A tyrosine on one helix of the outer membrane chaperone Skp, from Bacteroidota, offered a binder two kinds of contact at once: an aromatic ring for packing and a hydroxyl for hydrogen bonding. Around it lay a mostly helical site of nonpolar, polar and charged side chains.

The target, Skp: MKAKFLVIPLFCLLGTASLAQDVTVTDEELTKYATAMDSINEMSAEVKEMITELVKNNKAVTAARYNEISKIIADETKLAEAKATSEEVAFVKELAVKRDSATAQINAAVQSLAKDYVGASTFNKVRKA

The starting design, a 67-residue minibinder: MSAREARRALRKAVRTMRSIFRAWDAYDAGREPEADEDDVILVALFGDQLRPAFRALERGSLRLLRQ

Predicted starting complex, target first:
Amino acid sequence: MKAKFLVIPLFCLLGTASLAQDVTVTDEELTKYATAMDSINEMSAEVKEMITELVKNNKAVTAARYNEISKIIADETKLAEAKATSEEVAFVKELAVKRDSATAQINAAVQSLAKDYVGASTFNKVRKA
Amino acid sequence: MSAREARRALRKAVRTMRSIFRAWDAYDAGREPEADEDDVILVALFGDQLRPAFRALERGSLRLLRQ
Repeated sequence: MKAKFLVIPLFCLLGTASLAQDVTVTDEELTKYATAMDSINEMSAEVKEMITELVKNNKAVTAARYNEISKIIADETKLAEAKATSEEVAFVKELAVKRDSATAQINAAVQSLAKDYVGASTFNKVRKA
Repeated sequence: MSAREARRALRKAVRTMRSIFRAWDAYDAGREPEADEDDVILVALFGDQLRPAFRALERGSLRLLRQ
């Protein structure tokens, strides 16, 4: 009678499967992530257009000159050494305010969408590649 | 949005971010980037402020596209 030996140790198979797999998401989680990403990308594109238009249409500084002056904006001696004009300094300060506001807005949107719209668990699964 | 539409959106976003990252990588290496003018301006103005967030989003998008 072979029926006496029907005991199959099923417990050994459950642990090994979890170690071999990457994190997967459901179609619902995928859709929530993509919706959040699409919103963030749209916001980022609007910021890029605003900033690049200001730089391209304003003759006060190039992007390279902006980067040079912004690094030393708090040091009057270094500003004098770089021959920064008052017009250049004012424009750099204006761009820095807009940049910092846009950065804060984008980072807040990333955090808010992760927490409120898609769920922190879903967002963390995707980000931990 | 459907799962198919979601994957299409992720692929588009990855392509957009890769253009910006090429400019960032060239900028970090001291090379002149062969990149779109607007991406060069973005990298020069924002520096490292958005790069970690965009890198994380790109990585997550690529992971989802592999499944």

All structures and binding outcomes here were predicted by computer, and none was measured. Each step made one substitution in the baseline, meaning the best binder up to that point.

## Step 1: F54N

Phe54, on the binder's third helix, only grazed the target's Ser44. With F54N, engagement with the target was predicted to be impaired. The variant could not be placed with confidence. So slight a contact hardly explained the loss, though the large ring may have supported the binder's own fold.

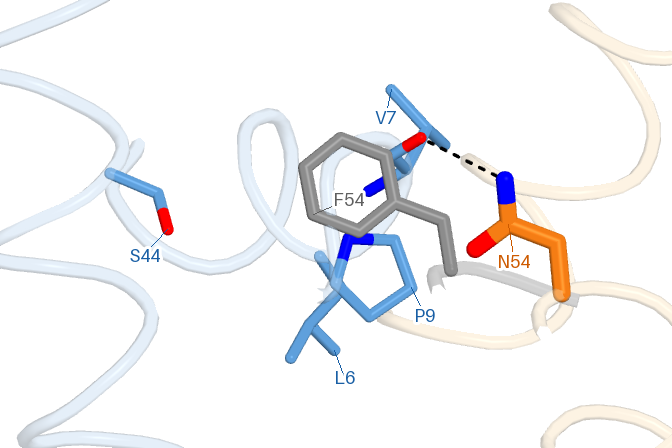
F54N, with the old side chain in gray, the new in orange, and target residues Leu6, Val7, Pro9 and Ser44 in blue. Throughout, dashed lines are the polar contacts of just the one model drawn; the text goes by what most predictions agree on, which may be fewer bonds.

## Step 2: A44V

Ala44, on the binder's second helix, lay just within reach of Skp's Asn67. Relative to the baseline, A44V made the modelled interaction neither stronger nor weaker. Valine rested against the target's Ala63 and Asn67, apparently adding too little to matter, and alanine stayed.

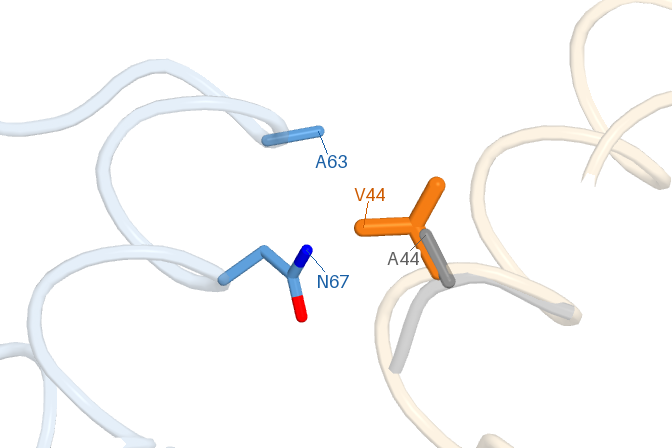
A44V beside target residues Ala63 and Asn67.

## Step 3: L64D

Leu64, on the binder's third helix, sat among Val25, Leu30, Tyr33 and Val126 of the target. Here L64D sharply lowered predicted binding. No reliable pose emerged, probably because a charged carboxylate is costly to bury among nonpolar side chains.

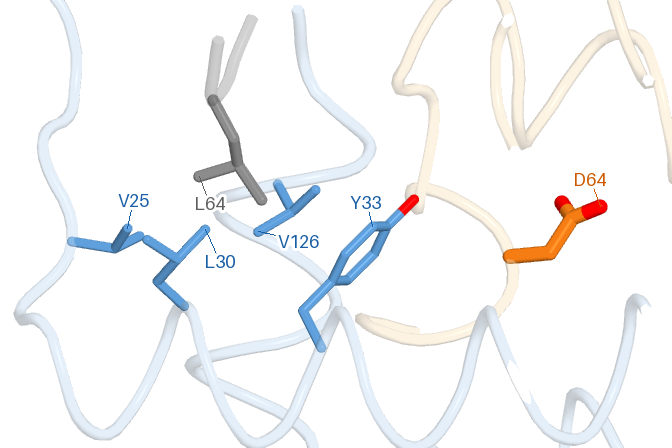
L64D laid onto the baseline's pose, with target residues Val25, Leu30, Tyr33 and Val126.

## Step 4: L50D

Leu50, in a binder loop, leaned on Skp's Thr103 and Ile106. A binder carrying L50D was expected to engage less well. Its placement was uncertain, and the likely cause was the loss of leucine's close nonpolar fit to those residues.

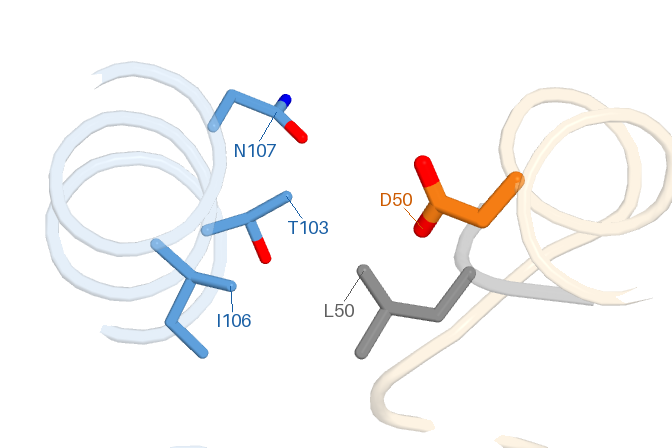
L50D with target residues Thr103, Ile106 and Asn107.

## Step 5: A3S

Ala3, early in the binder's first helix, lay against the target's Asp27. A3S left the computed interaction about as strong as the baseline's. Serine brushed Asp27 and Leu30, while the binder's Ala53 met Skp's Phe11. Either small residue seemed to suit this edge, and alanine was retained.

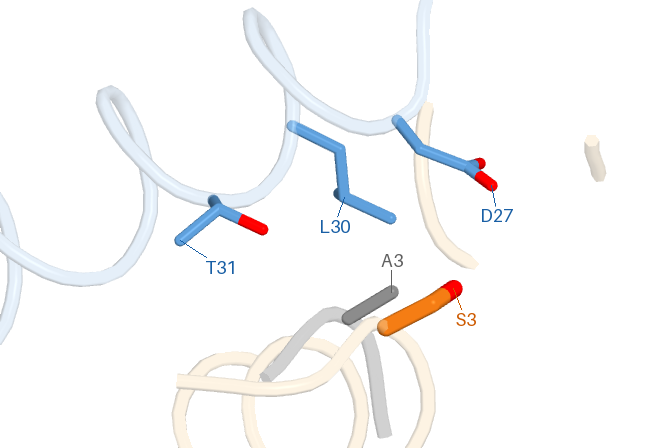
A3S near target residues Asp27, Leu30 and Thr31.

## Step 6: L50F

L50F put an aromatic ring where the binder's leucine had met Thr103 and Ile106 of Skp. This lowered predicted binding. The complex had no dependable pose. Since phenylalanine is also nonpolar, the position probably depended on shape as well as hydrophobicity.

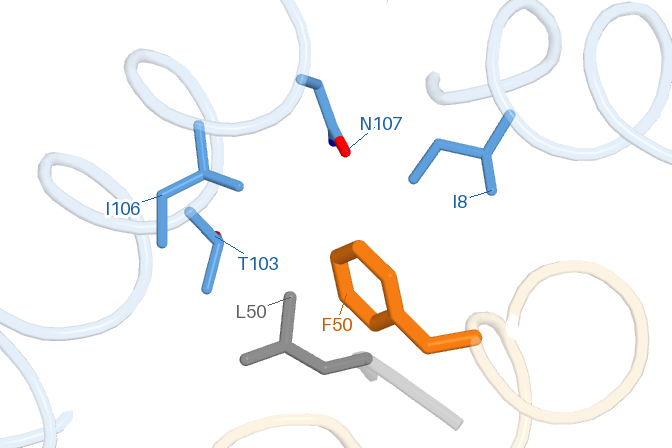
L50F with target residues Ile8, Thr103, Ile106 and Asn107.

## Step 7: L10M

Leu10, on the binder's first helix, fitted against the target's Tyr33, Ala34 and Met37. Once the binder took on L10M, its predicted engagement suffered. The variant found no convincing placement, perhaps because flexible, unbranched methionine filled the space less snugly than leucine.

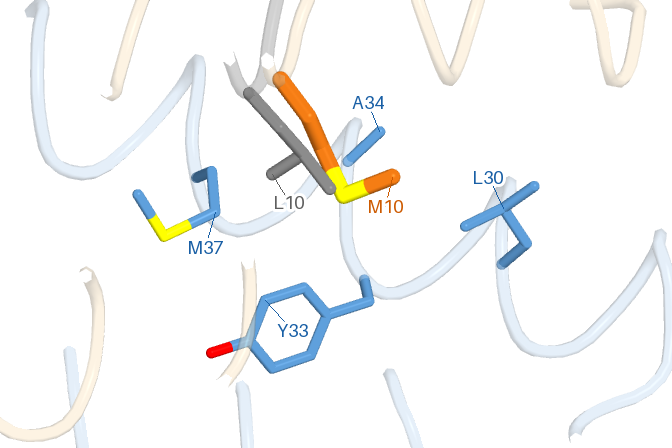
L10M among target residues Leu30, Tyr33, Ala34 and Met37.

## Step 8: L64S

L64S replaced the binder's leucine facing Skp's Val25, Leu30, Tyr33 and Val126. Against the baseline, it weakened the modelled interaction. The pose shifted, serine only skimmed the target's Leu30, Tyr33 and Tyr117, and the binder's Arg63 lost its packing. The penalty was smaller than with aspartate, suggesting that removing nonpolar bulk was one cost and adding charge another.

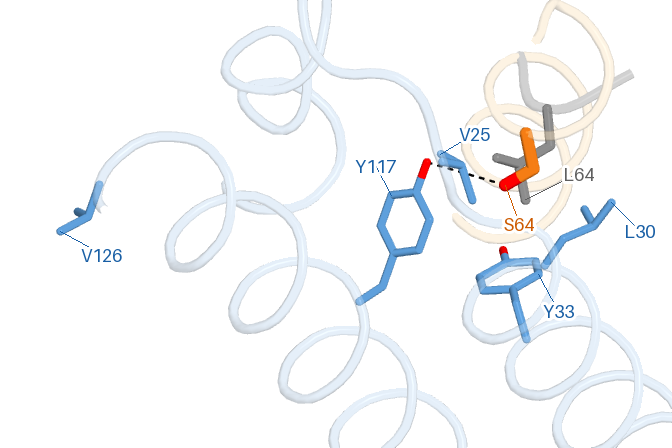
L64S with target residues Val25, Leu30, Tyr33, Tyr117 and Val126.

## Step 9: L50A

L50A trimmed to a methyl group the binder side chain that touched the target's Thr103 and Ile106. Here computed binding fell. Alanine held no consistent contact with Skp. With charged, larger and smaller replacements all faring worse, leucine seemed to match this spot in both size and chemistry.

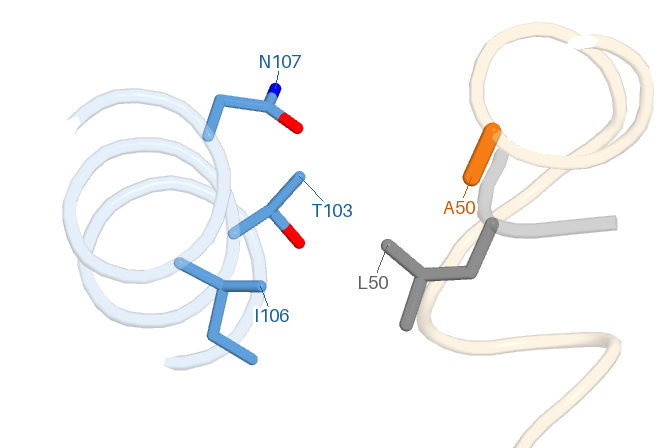
L50A beside target residues Thr103, Ile106 and Asn107.

## Step 10: A6M

Ala6, on the binder's first helix, pressed against Skp's Leu30. With A6M, engagement was expected to be severely impaired. No trustworthy pose remained. Alanine lets helices approach closely, and the much longer methionine probably had no room between them.

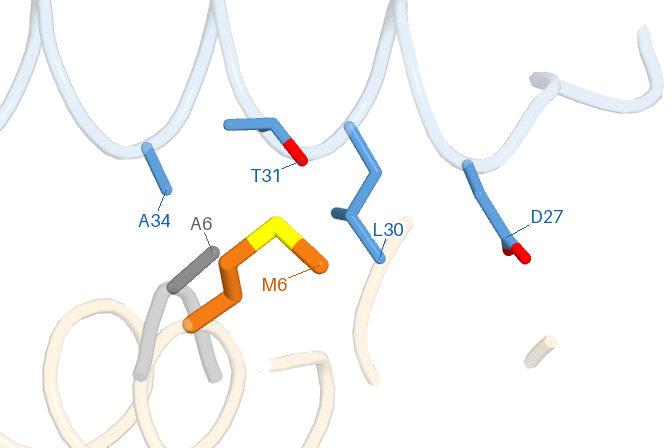
A6M with target residues Asp27, Leu30, Thr31 and Ala34.

## Step 11: Q67E

Gln67, at the binder's C-terminus, hydrogen-bonded to the backbone of the target's Val25. Q67E made the predicted interaction weaker than that of the baseline, still the starting design. Glutamate merely brushed Skp's Val23, Thr24 and Val25. Its side chain lacks glutamine's hydrogen bond donor, which may explain the loss.

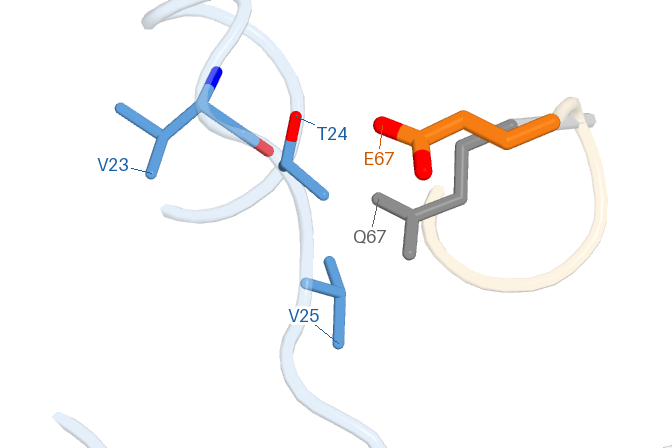
Q67E near target residues Val23, Thr24 and Val25.

## Step 12: L45F

Leu45, on the binder's second helix, touched Skp's Ile51 and Tyr66, and its backbone hydrogen-bonded to Arg99. Here L45F greatly raised predicted binding, and the variant became the baseline.

The ring lay among the target's Val47, Ile51, Leu95, Lys98, Arg99 and Ala102. It probably filled a space between helices more fully than leucine had, with the hydrocarbon stems of lysine and arginine serving as walls. Elsewhere, the binder's Tyr27 gained hydrogen bonds to the target backbone at Asn67 and Lys71, while the binder's Gln67 lost its bond to Val25.

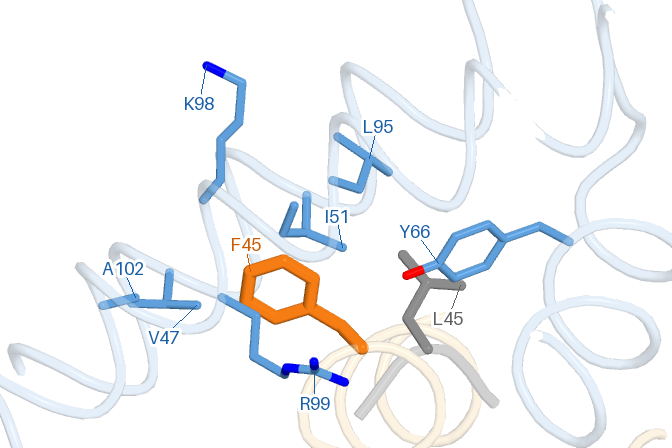
L45F with target residues Val47, Ile51, Tyr66, Leu95, Lys98, Arg99 and Ala102.

## Step 13: F46L

The neighboring binder residue, Phe46, now contacted Skp's Val47, Thr103 and Ile106. F46L was predicted to enhance engagement and was carried forward with L45F. Leucine only grazed the target's Arg99 and Thr103, so contacts did not explain the gain. A smaller uncharged side chain may have sat more easily beside Phe45.

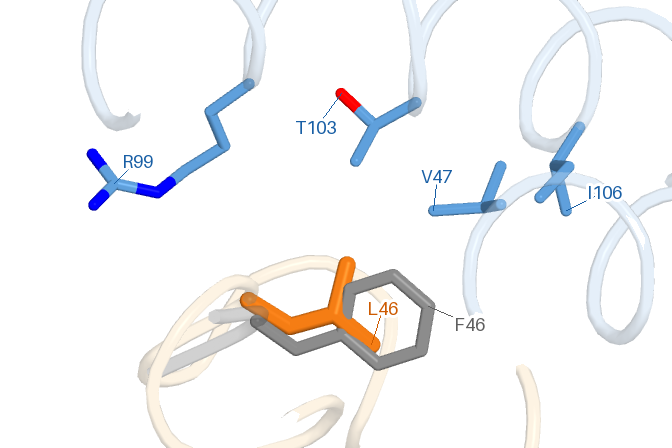
F46L with target residues Val47, Arg99, Thr103 and Ile106.

## Step 14: A56S

Ala56, on the binder's third helix, made glancing contact with the target's Tyr33. A56S neither strengthened nor weakened the computed interaction, and it was not kept. Serine reached Skp's Arg127, but the binder's Met17 and Phe54 lost packing against the target, so the changes may have cancelled out.

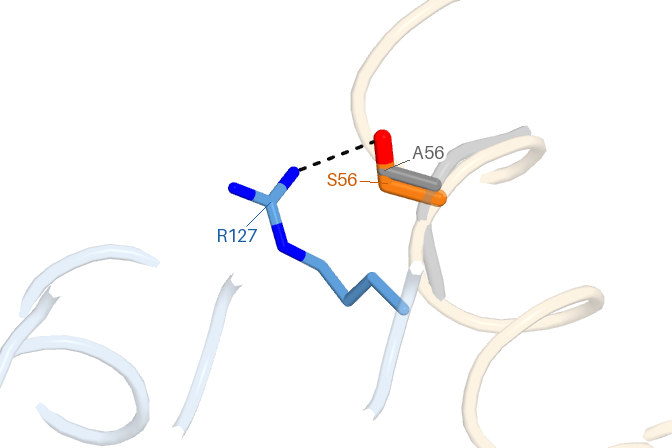
A56S beside target residue Arg127.

## Step 15: L46E

L46E placed a charge where the binder's leucine had lightly touched Skp's Arg99 and Thr103. Here modelled binding dropped steeply. Glutamate formed a salt bridge with Arg99, but the pose shifted. The binder lost Tyr27's hydrogen bonds to the target backbone and Glu32's salt bridge to Lys71. One new ion pair apparently could not repay that disturbance.

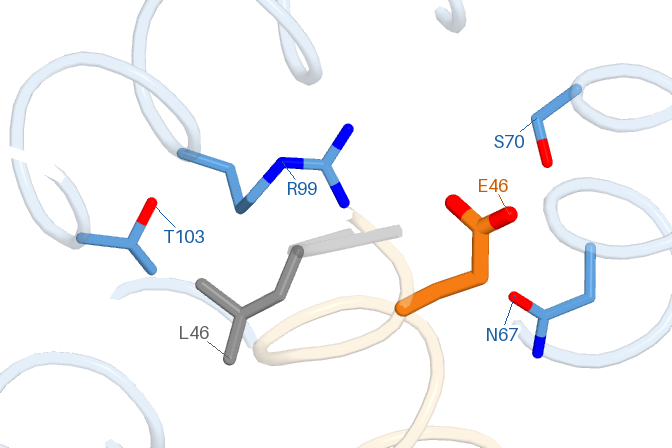
L46E with target residues Asn67, Ser70, Arg99 and Thr103.

## Step 16: L46M

L46M exchanged the same leucine, at the fringe of the target's Arg99 and Thr103, for methionine. Engagement was expected to be preserved, and leucine stayed. Methionine settled against Thr103, suggesting that either medium-sized nonpolar side chain would serve.

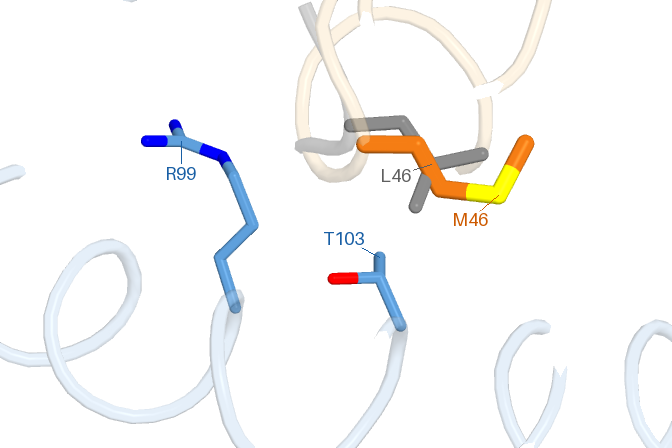
L46M near target residues Arg99 and Thr103.

## Step 17: I41S

Ile41, on the binder's second helix, contacted Skp's Ile51, Thr52, Val55, Ala63 and Tyr66. Relative to the baseline, I41S made the predicted interaction far weaker. Serine scarcely reached the target's Ala63, Tyr66 and Asn67, and the binder's Tyr27 and Glu32 again lost polar contacts. Isoleucine's nonpolar bulk had probably anchored this whole region.

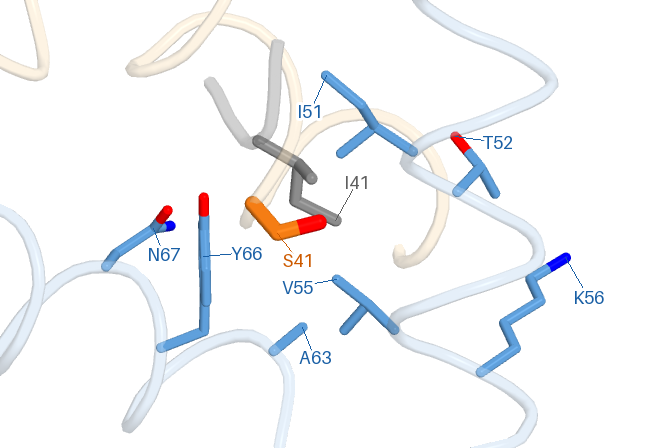
I41S with target residues Ile51, Thr52, Val55, Lys56, Ala63, Tyr66 and Asn67.

## Step 18: A13F

Ala13, on the binder's first helix, touched Skp's Met37, and its backbone hydrogen-bonded to Asn41. Here A13F raised computed binding and joined the baseline. The ring spread over the target's Met37, Ile40 and Asn41, and the binder's Thr16 gained a hydrogen bond to Asn41, although Phe45 lost its backbone bond to Skp's Arg99. Unlike Ala6, this alanine apparently had room beside it to fill.

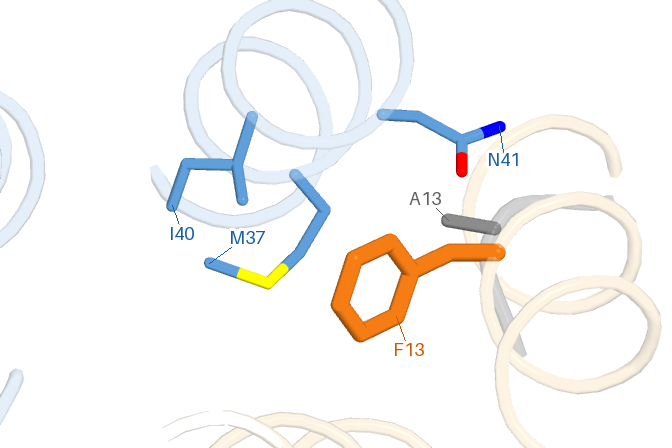
A13F with target residues Met37, Ile40 and Asn41.

## Step 19: F54V

The binder's Phe54 now skimmed Ile40, Ser44 and Ile106 of the target. With F54V, predicted engagement was impaired. Valine kept no lasting contact with Skp, and the binder's Glu37 lost its salt bridge to Lys56. As with asparagine, the result hinted that the ring's bulk supported the interface indirectly.

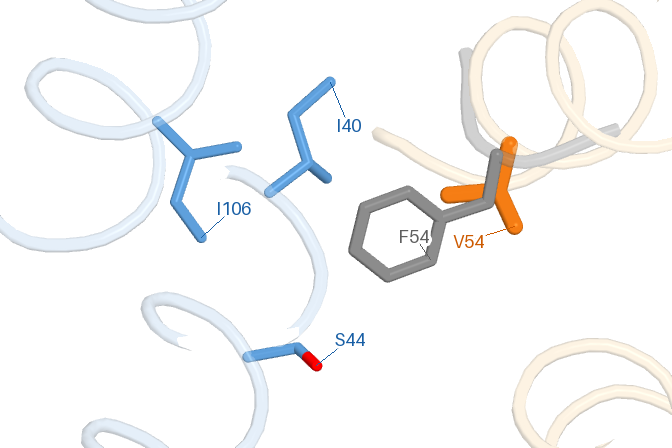
F54V near target residues Ile40, Ser44 and Ile106.

## What the predictions favored

The best design combined L45F, F46L and A13F, and it was predicted to bind far better than the starting design.

Its sequence: MSAREARRALRKFVRTMRSIFRAWDAYDAGREPEADEDDVILVAFLGDQLRPAFRALERGSLRLLRQ

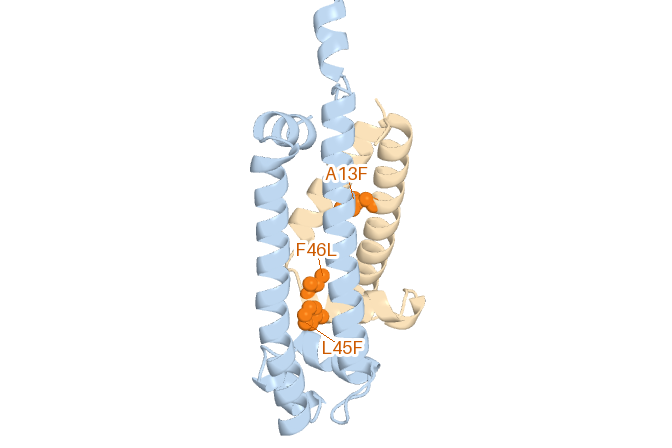
The final complex, with Skp in pale blue, the binder in pale orange, and the side chains from A13F, L45F and F46L as orange spheres.

The predictions favored nonpolar side chains sized to their places. On the binder's second helix, that meant isoleucine at 41 against Skp's Ile51 and Val55, phenylalanine at 45 between Skp's Val47 and Leu95, and leucine or methionine at 46. The first helix did best with small alanine at 6, leucine at 10 and phenylalanine at 13, following the target helix from Leu30 to Asn41. Leucine was also preferred at 50, facing Skp's Thr103 and Ile106, and at 64, in the cluster around Skp's Tyr33. Phenylalanine was favored at 54 despite its light contact.

Polar contacts accompanied this packing. The binder's Glu32, Glu37, Asp38 and Asp39 paired with target lysines, although no substitution tested their contribution. The modest changes tried at binder positions 3, 44 and 56 made little predicted difference.

The predictions argued against negative charge at binder positions 46, 50, 64 and 67, smaller side chains at 41, 50, 54 and 64, and added bulk at 6 or 50. Even methionine for leucine was disfavored at 10, and a new salt bridge was a poor trade when it came with a shifted pose and lost contacts elsewhere.